Q: Which surface of the target, a short-chain dehydrogenase from Aeromonas, does this 87-residue minibinder cover?

Target: MGYLILGSGGLGTALARELSARGEELVLAGRQLPKGLDPACYFPLQEVDSLSFDALFTLYDTVALPSVVINTIGLLHDINFMPEKRVEEVNPKWLCDSLLANAWPTLAVAARLGRLMAEDSRVWLCAISDLAGAIGANEQGERYSYRMSKAALNMGVRTLAHEWA

Starting binder: MSLFDDDGPLQVFIIHPNGSSPPEFLVQIILFLLRELFDDDDDSSSTLYTIFFDDDDDDGRRYRATIRIERDDNGNIYIFIDVEEID

Co-folded model of the target and the binder:
């Protein structure tokens, strides 16, 4: 069973290390090679734009797709940014960056998987969301950009499910 | 024909951890769930799991993970993970 892990933050690194310790085939795609991970398992992914995902997926032009894709991108901003407590703190650039980090990569990956999968193959795509993005569960408020970005992820995945049903 | 028309060759599952979930426990939960879901595709809707974790490297703290699995009509899997420390 082959794995593709997006993101070399804390969760992505921990997943890659555990899968490697279990002897699983994996590719970790992220901004840095974690210490102790075999460099042969690492693919540099510095940006989340379409060209960067196109380059990543050229790995699979000549080899089998992974059976499992785990996207952990979207934990980039929890230490260096103050969550908004009031609406006037919402910044348009930060909001857009939150959407690009938290919602877009799952869709970018899904689109490329959809083009490459054979009819008889099966791929699991795992997305990491947050209850903060669940509209019906939002009793606390605050964190506008983060909540909106996770709600966008949830809606994107639901829309994708209708396309692929 | 659609590439994904029956069981859907691409399965999406969305994990909703609480904000206190330590990364190392999330790894174990994700890998456990992938093994369970991958090997047994005929489970019914809504499944509840409770898993206990001991972390001797973190002063012997103990944790309980409650995992709730929901499936929608389109085959998407939603996984809600609530990790709490227990003394």

A: It covers an exposed strand edge and the helices on either side. The binder's first strand pairs with the target's Val123 to Ser129, while its first helix lies against target Leu15, Glu18 and Trp124. All structures and binding outcomes here are model predictions, not measurements.

Q: With the starting binder as the reference, what does Phe4Asn/Phe38Leu do?

A: It ranks about the same, so the reference stays. Loop position 4 has no lasting target contact either way. On the helix, Leu38 meets target Met1 and Trp124 just as phenylalanine does, suggesting the ring is dispensable.

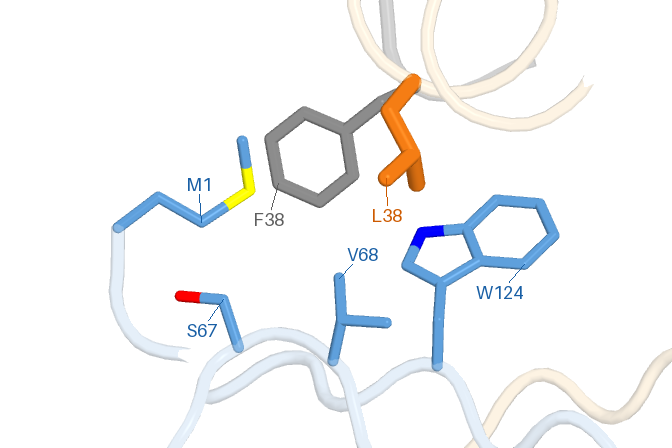
Phe38Leu beside target Met1 and Trp124, with the old side chain gray, the new one orange and target residues blue. Throughout, dashed lines are the polar contacts of just the one model drawn; the text goes by what most predictions agree on, which may be fewer bonds.

Q: And Gln11His/Phe38Arg/Asn74Asp?

A: This design ranks worse. His11 keeps the strand pairing and adds a hydrogen bond to target Arg122. However, Arg38 loses target Met1, loop residue Asp74 loses target Ala161 and Ala165, and binder Leu34 leaves target Val68. The lost packing may outweigh the new bond.

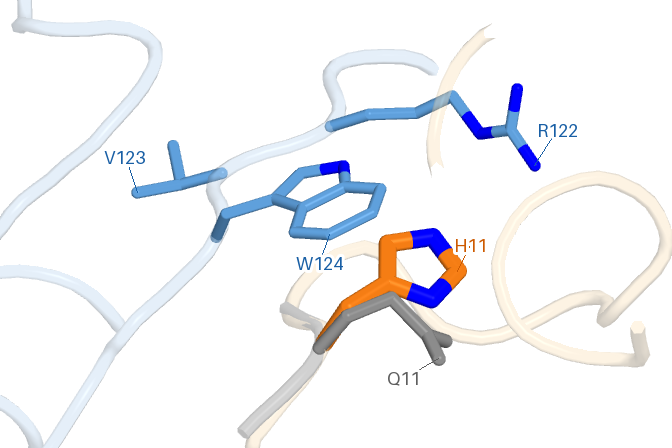
Gln11His with target Arg122, Val123 and Trp124.

Q: How does Phe4Glu/Val12Glu/Phe13Gly fare?

A: Computed binding goes down sharply, and the binder cannot be placed reliably. In the reference strand, Val12 touches target Leu125 and Val157, and Phe13 covers target Trp124 and Cys126. A charge among nonpolar neighbors and a flexible glycine could each undermine the pairing.

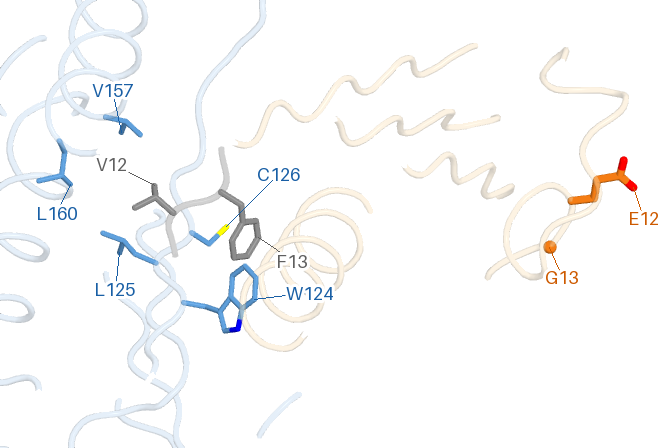
Phe13Gly and Val12Glu laid onto the reference pose, near target Trp124, Leu125 and Val157.

Q: What about Phe4Trp/Pro9Glu/Leu37Glu?

A: It underperforms in silico, with an uncertain binding mode. Pro9 ordinarily makes a backbone hydrogen bond to target Val123, and helix residue Leu37 rests against target Trp124. Glutamate may suit that aromatic neighbor poorly, though no substitution is isolated.

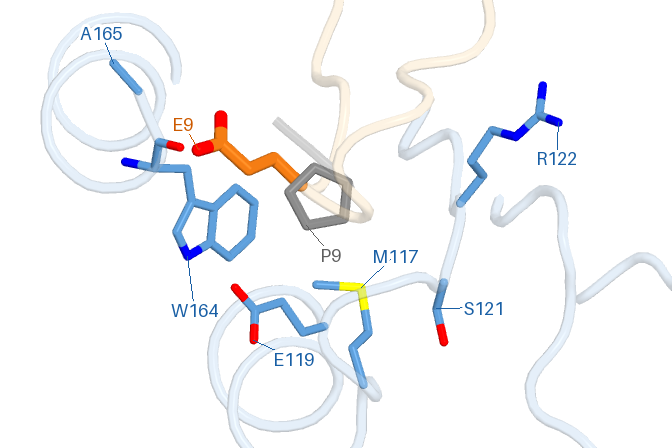
Pro9Glu near target Met117, Glu119 and Arg122.

Q: What happens with Leu3Thr/Phe38Glu?

A: The pair is computed to be unfavorable and yields no dependable complex. Loop residue Leu3 has no regular target partner, so suspicion falls on replacing Phe38's contact with target Met1 and Trp124 with a short acidic side chain.

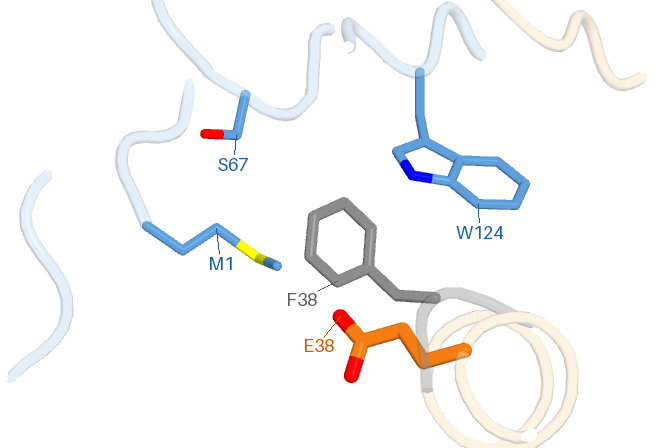
Phe38Glu near target Met1, Ser67 and Trp124.

Q: And Phe4Ala/Phe38Lys?

A: Computed binding is essentially unchanged. Position 4 stays out of the interface, while Lys38 keeps target Trp124 and trades Met1 for Val68. Lysine's long hydrocarbon stem can plausibly stand in for the ring.

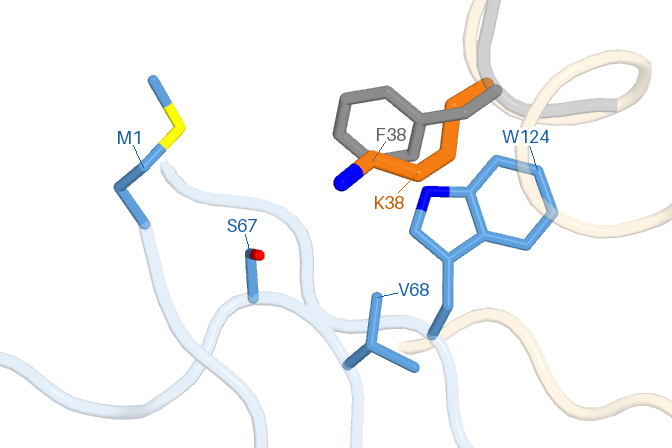
Phe38Lys with target Met1, Val68 and Trp124.

Q: How does Leu10Met/Asp41Arg compare?

A: It ranks worse. On the strand, Met10 retains leucine's contacts with target Met117, Val123 and Trp164 and adds Leu113. Loop position 41 makes no persistent contact before or after. These contacts do not explain the drop.

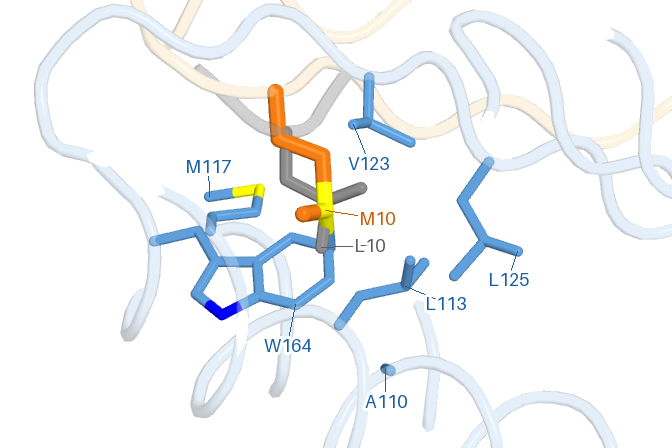
Leu10Met among target Leu113, Met117, Val123 and Trp164.

Q: What does Leu10Ala/Leu26Met give?

A: Computed binding goes down, and the placement becomes doubtful. Alanine would leave much of Leu10's hydrophobic pocket empty. That seems the likelier cause, since helix residue Leu26 only grazes target Leu11.

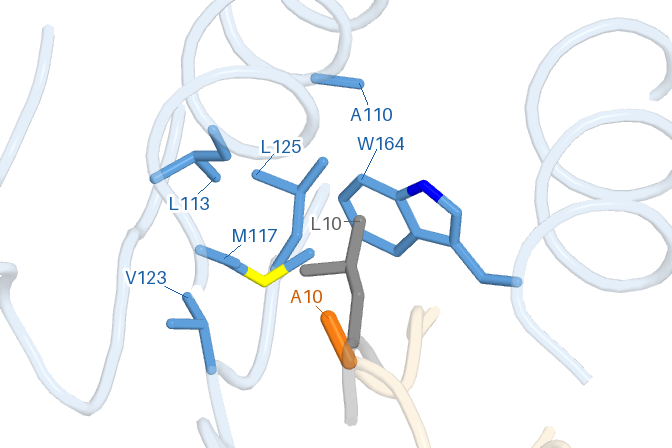
Leu10Ala among target Met117, Val123 and Trp164.

Q: And Leu10Glu/Phe38His/Phe80Leu?

A: This design ranks far worse, with no trustworthy structure of the complex. Glu10 would bring a charge into that same pocket. Phe38's contact with target Trp124 and strand residue Phe80's with target Leu131 are also at stake, so the cause cannot be pinned down.

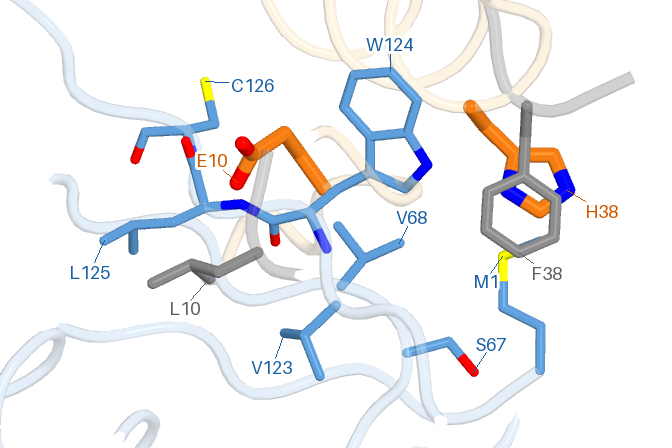
Leu10Glu and Phe38His laid onto the reference pose, near target Met1, Val123 and Trp124.

Q: What about Val27Ala/Phe38Val?

A: The ranking holds about level. On the helix, Ala27 keeps target Ala14 and Leu15 but loses Glu18, and Val38 keeps only Trp124. Binder Leu34 shifts from target Val68 to Ile70, His16 loses target Leu131, and Tyr78 gains a hydrogen bond to target Arg158. Gains and losses may cancel.

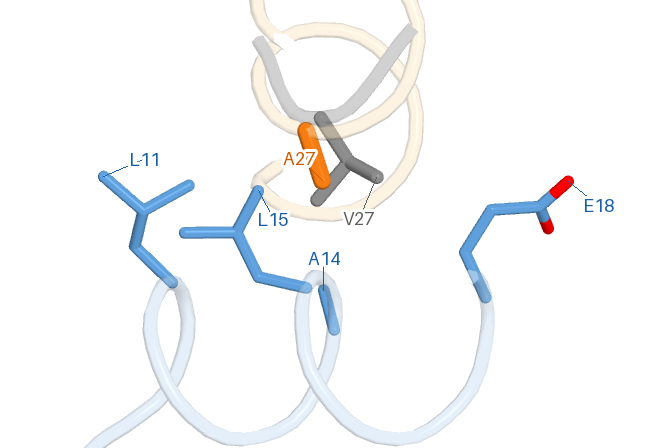
Val27Ala facing target Ala14, Leu15 and Glu18.

Q: How does Leu3Ala/Ile14Glu do?

A: It underperforms in silico. Position 3 remains off the interface. Glu14, on the strand, touches target Val157 as isoleucine does, but finds no charged partner, which is probably costly. Binder Pro17 gains a backbone bond to target Leu131, while Leu37 loses target Trp124.

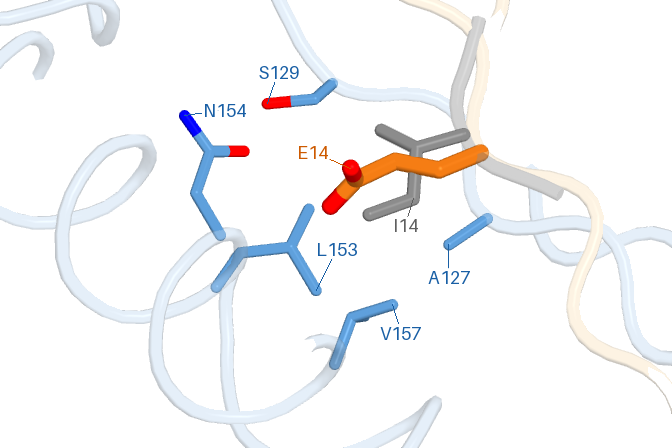
Ile14Glu near target Asn154 and Val157.

Q: And Val27Ile/Gln28Asn?

A: These substitutions are computed to be unfavorable, and the binder's position is unresolved. Val27 fits against target Ala14, Leu15 and Glu18, whereas Gln28 only brushes target Glu18 and Arg22. Since alanine is tolerated at 27, isoleucine may be too bulky.

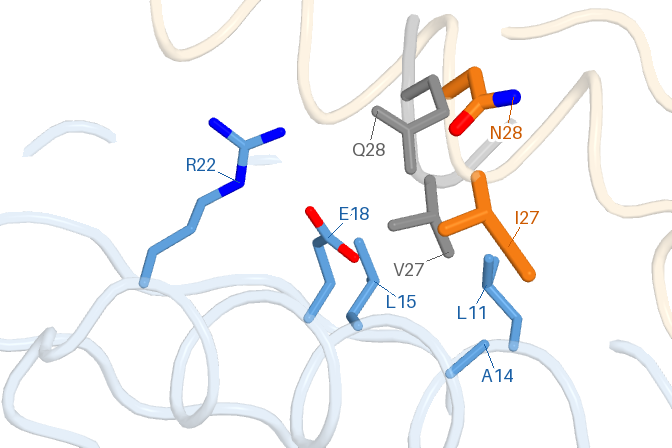
Val27Ile and Gln28Asn facing target Ala14, Leu15, Glu18 and Arg22.

Q: What comes of His16Asn/Pro17Ile/Pro23Asp?

A: Computed binding goes up, making this the new reference. At the strand's end, Asn16 and Ile17 only skim target Ile128 to Leu131, where their predecessors make firmer contact. However, helix residue Asp23 now meets target Gly10, and binder Val12 and Ile14 gain target Leu160 and Asn154, respectively. Removing Pro17 frees a backbone NH and may let the strand settle, but the credit cannot be divided.

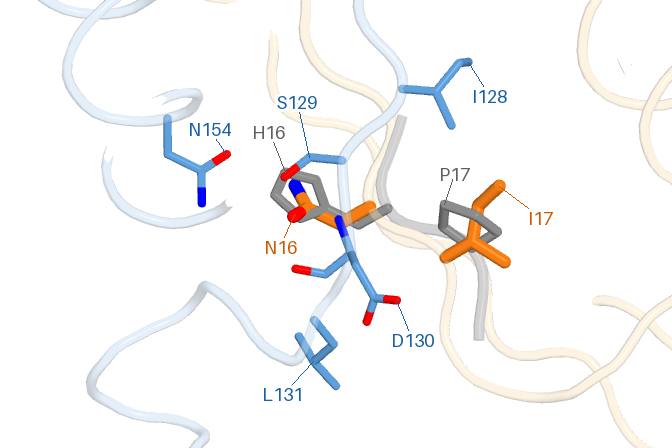
His16Asn and Pro17Ile beside target Ile128, Ser129, Asp130 and Leu131.

Q: On that background, what does Phe13Met/Phe38Arg do?

A: It outperforms the reference in silico and replaces it. Met13 preserves the backbone bonds and packing with target Trp124 and Cys126, though side-chain contact with Leu125 fades and binder Val12 loses target Leu160. Arg38 reaches target Met1, Val68 and Trp124, where this background's Phe38 touches only Trp124. That wider coverage may help, but arginine also appears in an earlier, poorer design, so context or Met13 could be responsible.

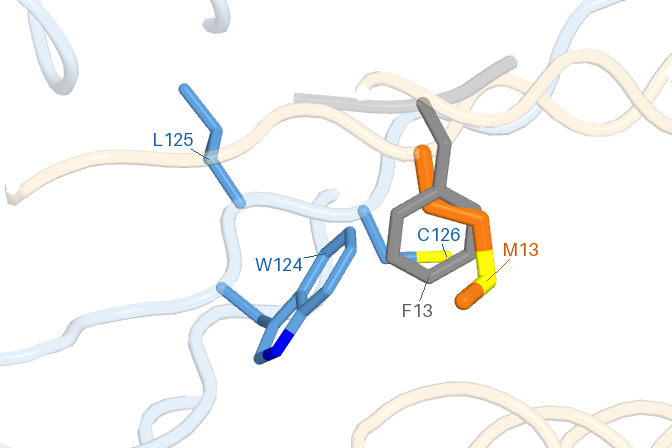
Phe13Met over target Trp124, Leu125 and Cys126.

Q: And Leu10Gln/Gln11Asn/Asp82Glu?

A: There is no clear change in rank, and the reference stays. Gln10 keeps target Met117 and Trp164 but loses Ala110 and Val123. Asn11 preserves the strand pairing, position 82 remains away from the target, and binder Val12 regains target Leu160. The pocket apparently accepts an uncharged polar residue of roughly leucine's size.

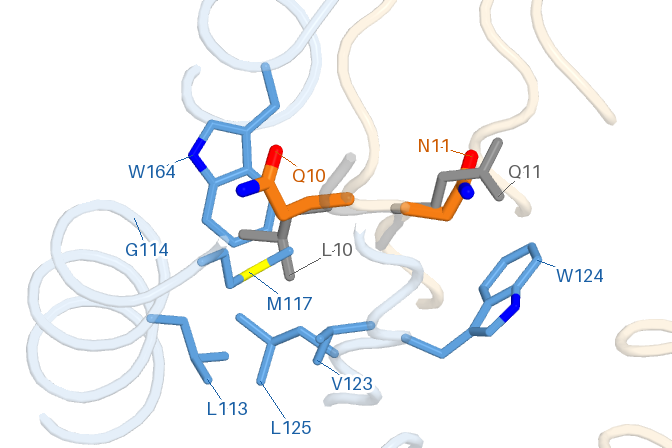
Leu10Gln and Gln11Asn near target Met117, Val123, Trp124 and Trp164.

Q: What about Pro9Leu/Arg38His/Asp40Asn?

A: Computed binding stays about where it is, so the reference is kept. Leu9 holds the backbone bond to target Val123 but loses Met117, and His38 loses target Val68. Asn40 gives up a loop salt bridge with target Arg122, and binder Leu34 loses target Ile70. These contacts seem to matter little.

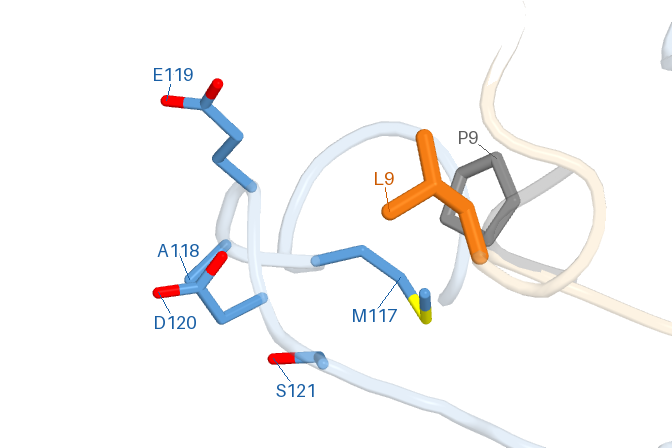
Pro9Leu near target Met117, Ala118 and Glu119.

Q: How does Gln11His/Ile14Glu turn out?

A: It ranks better and becomes the reference. His11 makes the same contacts as glutamine. Glu14 gives up target Ala127, Ser129 and Val157, keeps Asn154, and forms a salt bridge with Arg158, while binder Val12 regains target Leu160. The earlier Glu14 design lacks that bridge, which may explain the opposite outcomes, although neither substitution is tested alone.

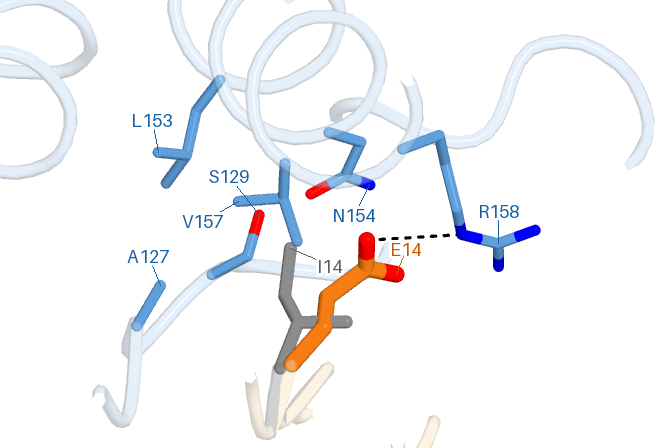
Ile14Glu with target Asn154, Val157 and Arg158.

Q: Which design is best overall?

A: This last one, carrying Gln11His/Phe13Met/Ile14Glu/His16Asn/Pro17Ile/Pro23Asp/Phe38Arg. It ranks far better than the start, with a confidently predicted interface.

Final binder: MSLFDDDGPLHVMEININGSSPDEFLVQIILFLLRELRDDDDDSSSTLYTIFFDDDDDDGRRYRATIRIERDDNGNIYIFIDVEEID

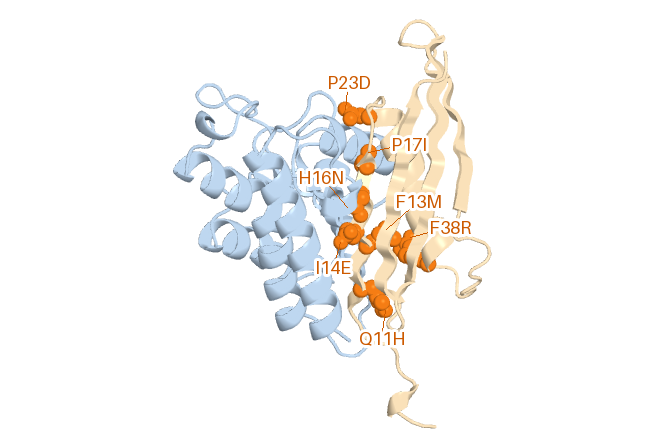
The final complex, with the target pale blue, the binder pale orange and side chains that differ from the start as orange spheres.

Q: What does this target want from a binder?

A: The predictions favor a strand spanning binder positions 9 to 17, bonded backbone to backbone along target Val123 to Leu131. Leucine suits position 10, beside target Trp164, though glutamine is tolerated. Valine at 12 covers target Val157 and Leu160, and methionine or phenylalanine at 13 covers target Trp124 and Cys126. Glutamate at 14 looks useful when it can reach target Arg158. The best design ends this strand with Asn16, bonded to target Asn154, and Ile17 in place of proline.

On the helix, the predictions favor a small side chain at 27, and the best design retains Leu31 and Leu34 against target Leu15, Leu19 and Val68. Position 38 accepts varied nonpolar or basic side chains against target Trp124.

Because the substitutions come in groups, the cautions are inferences: avoid acidic residues at 10, 12, 37 and 38, alanine at 10, glycine at 13, extra bulk at 27, and a charge at 14 without a partner.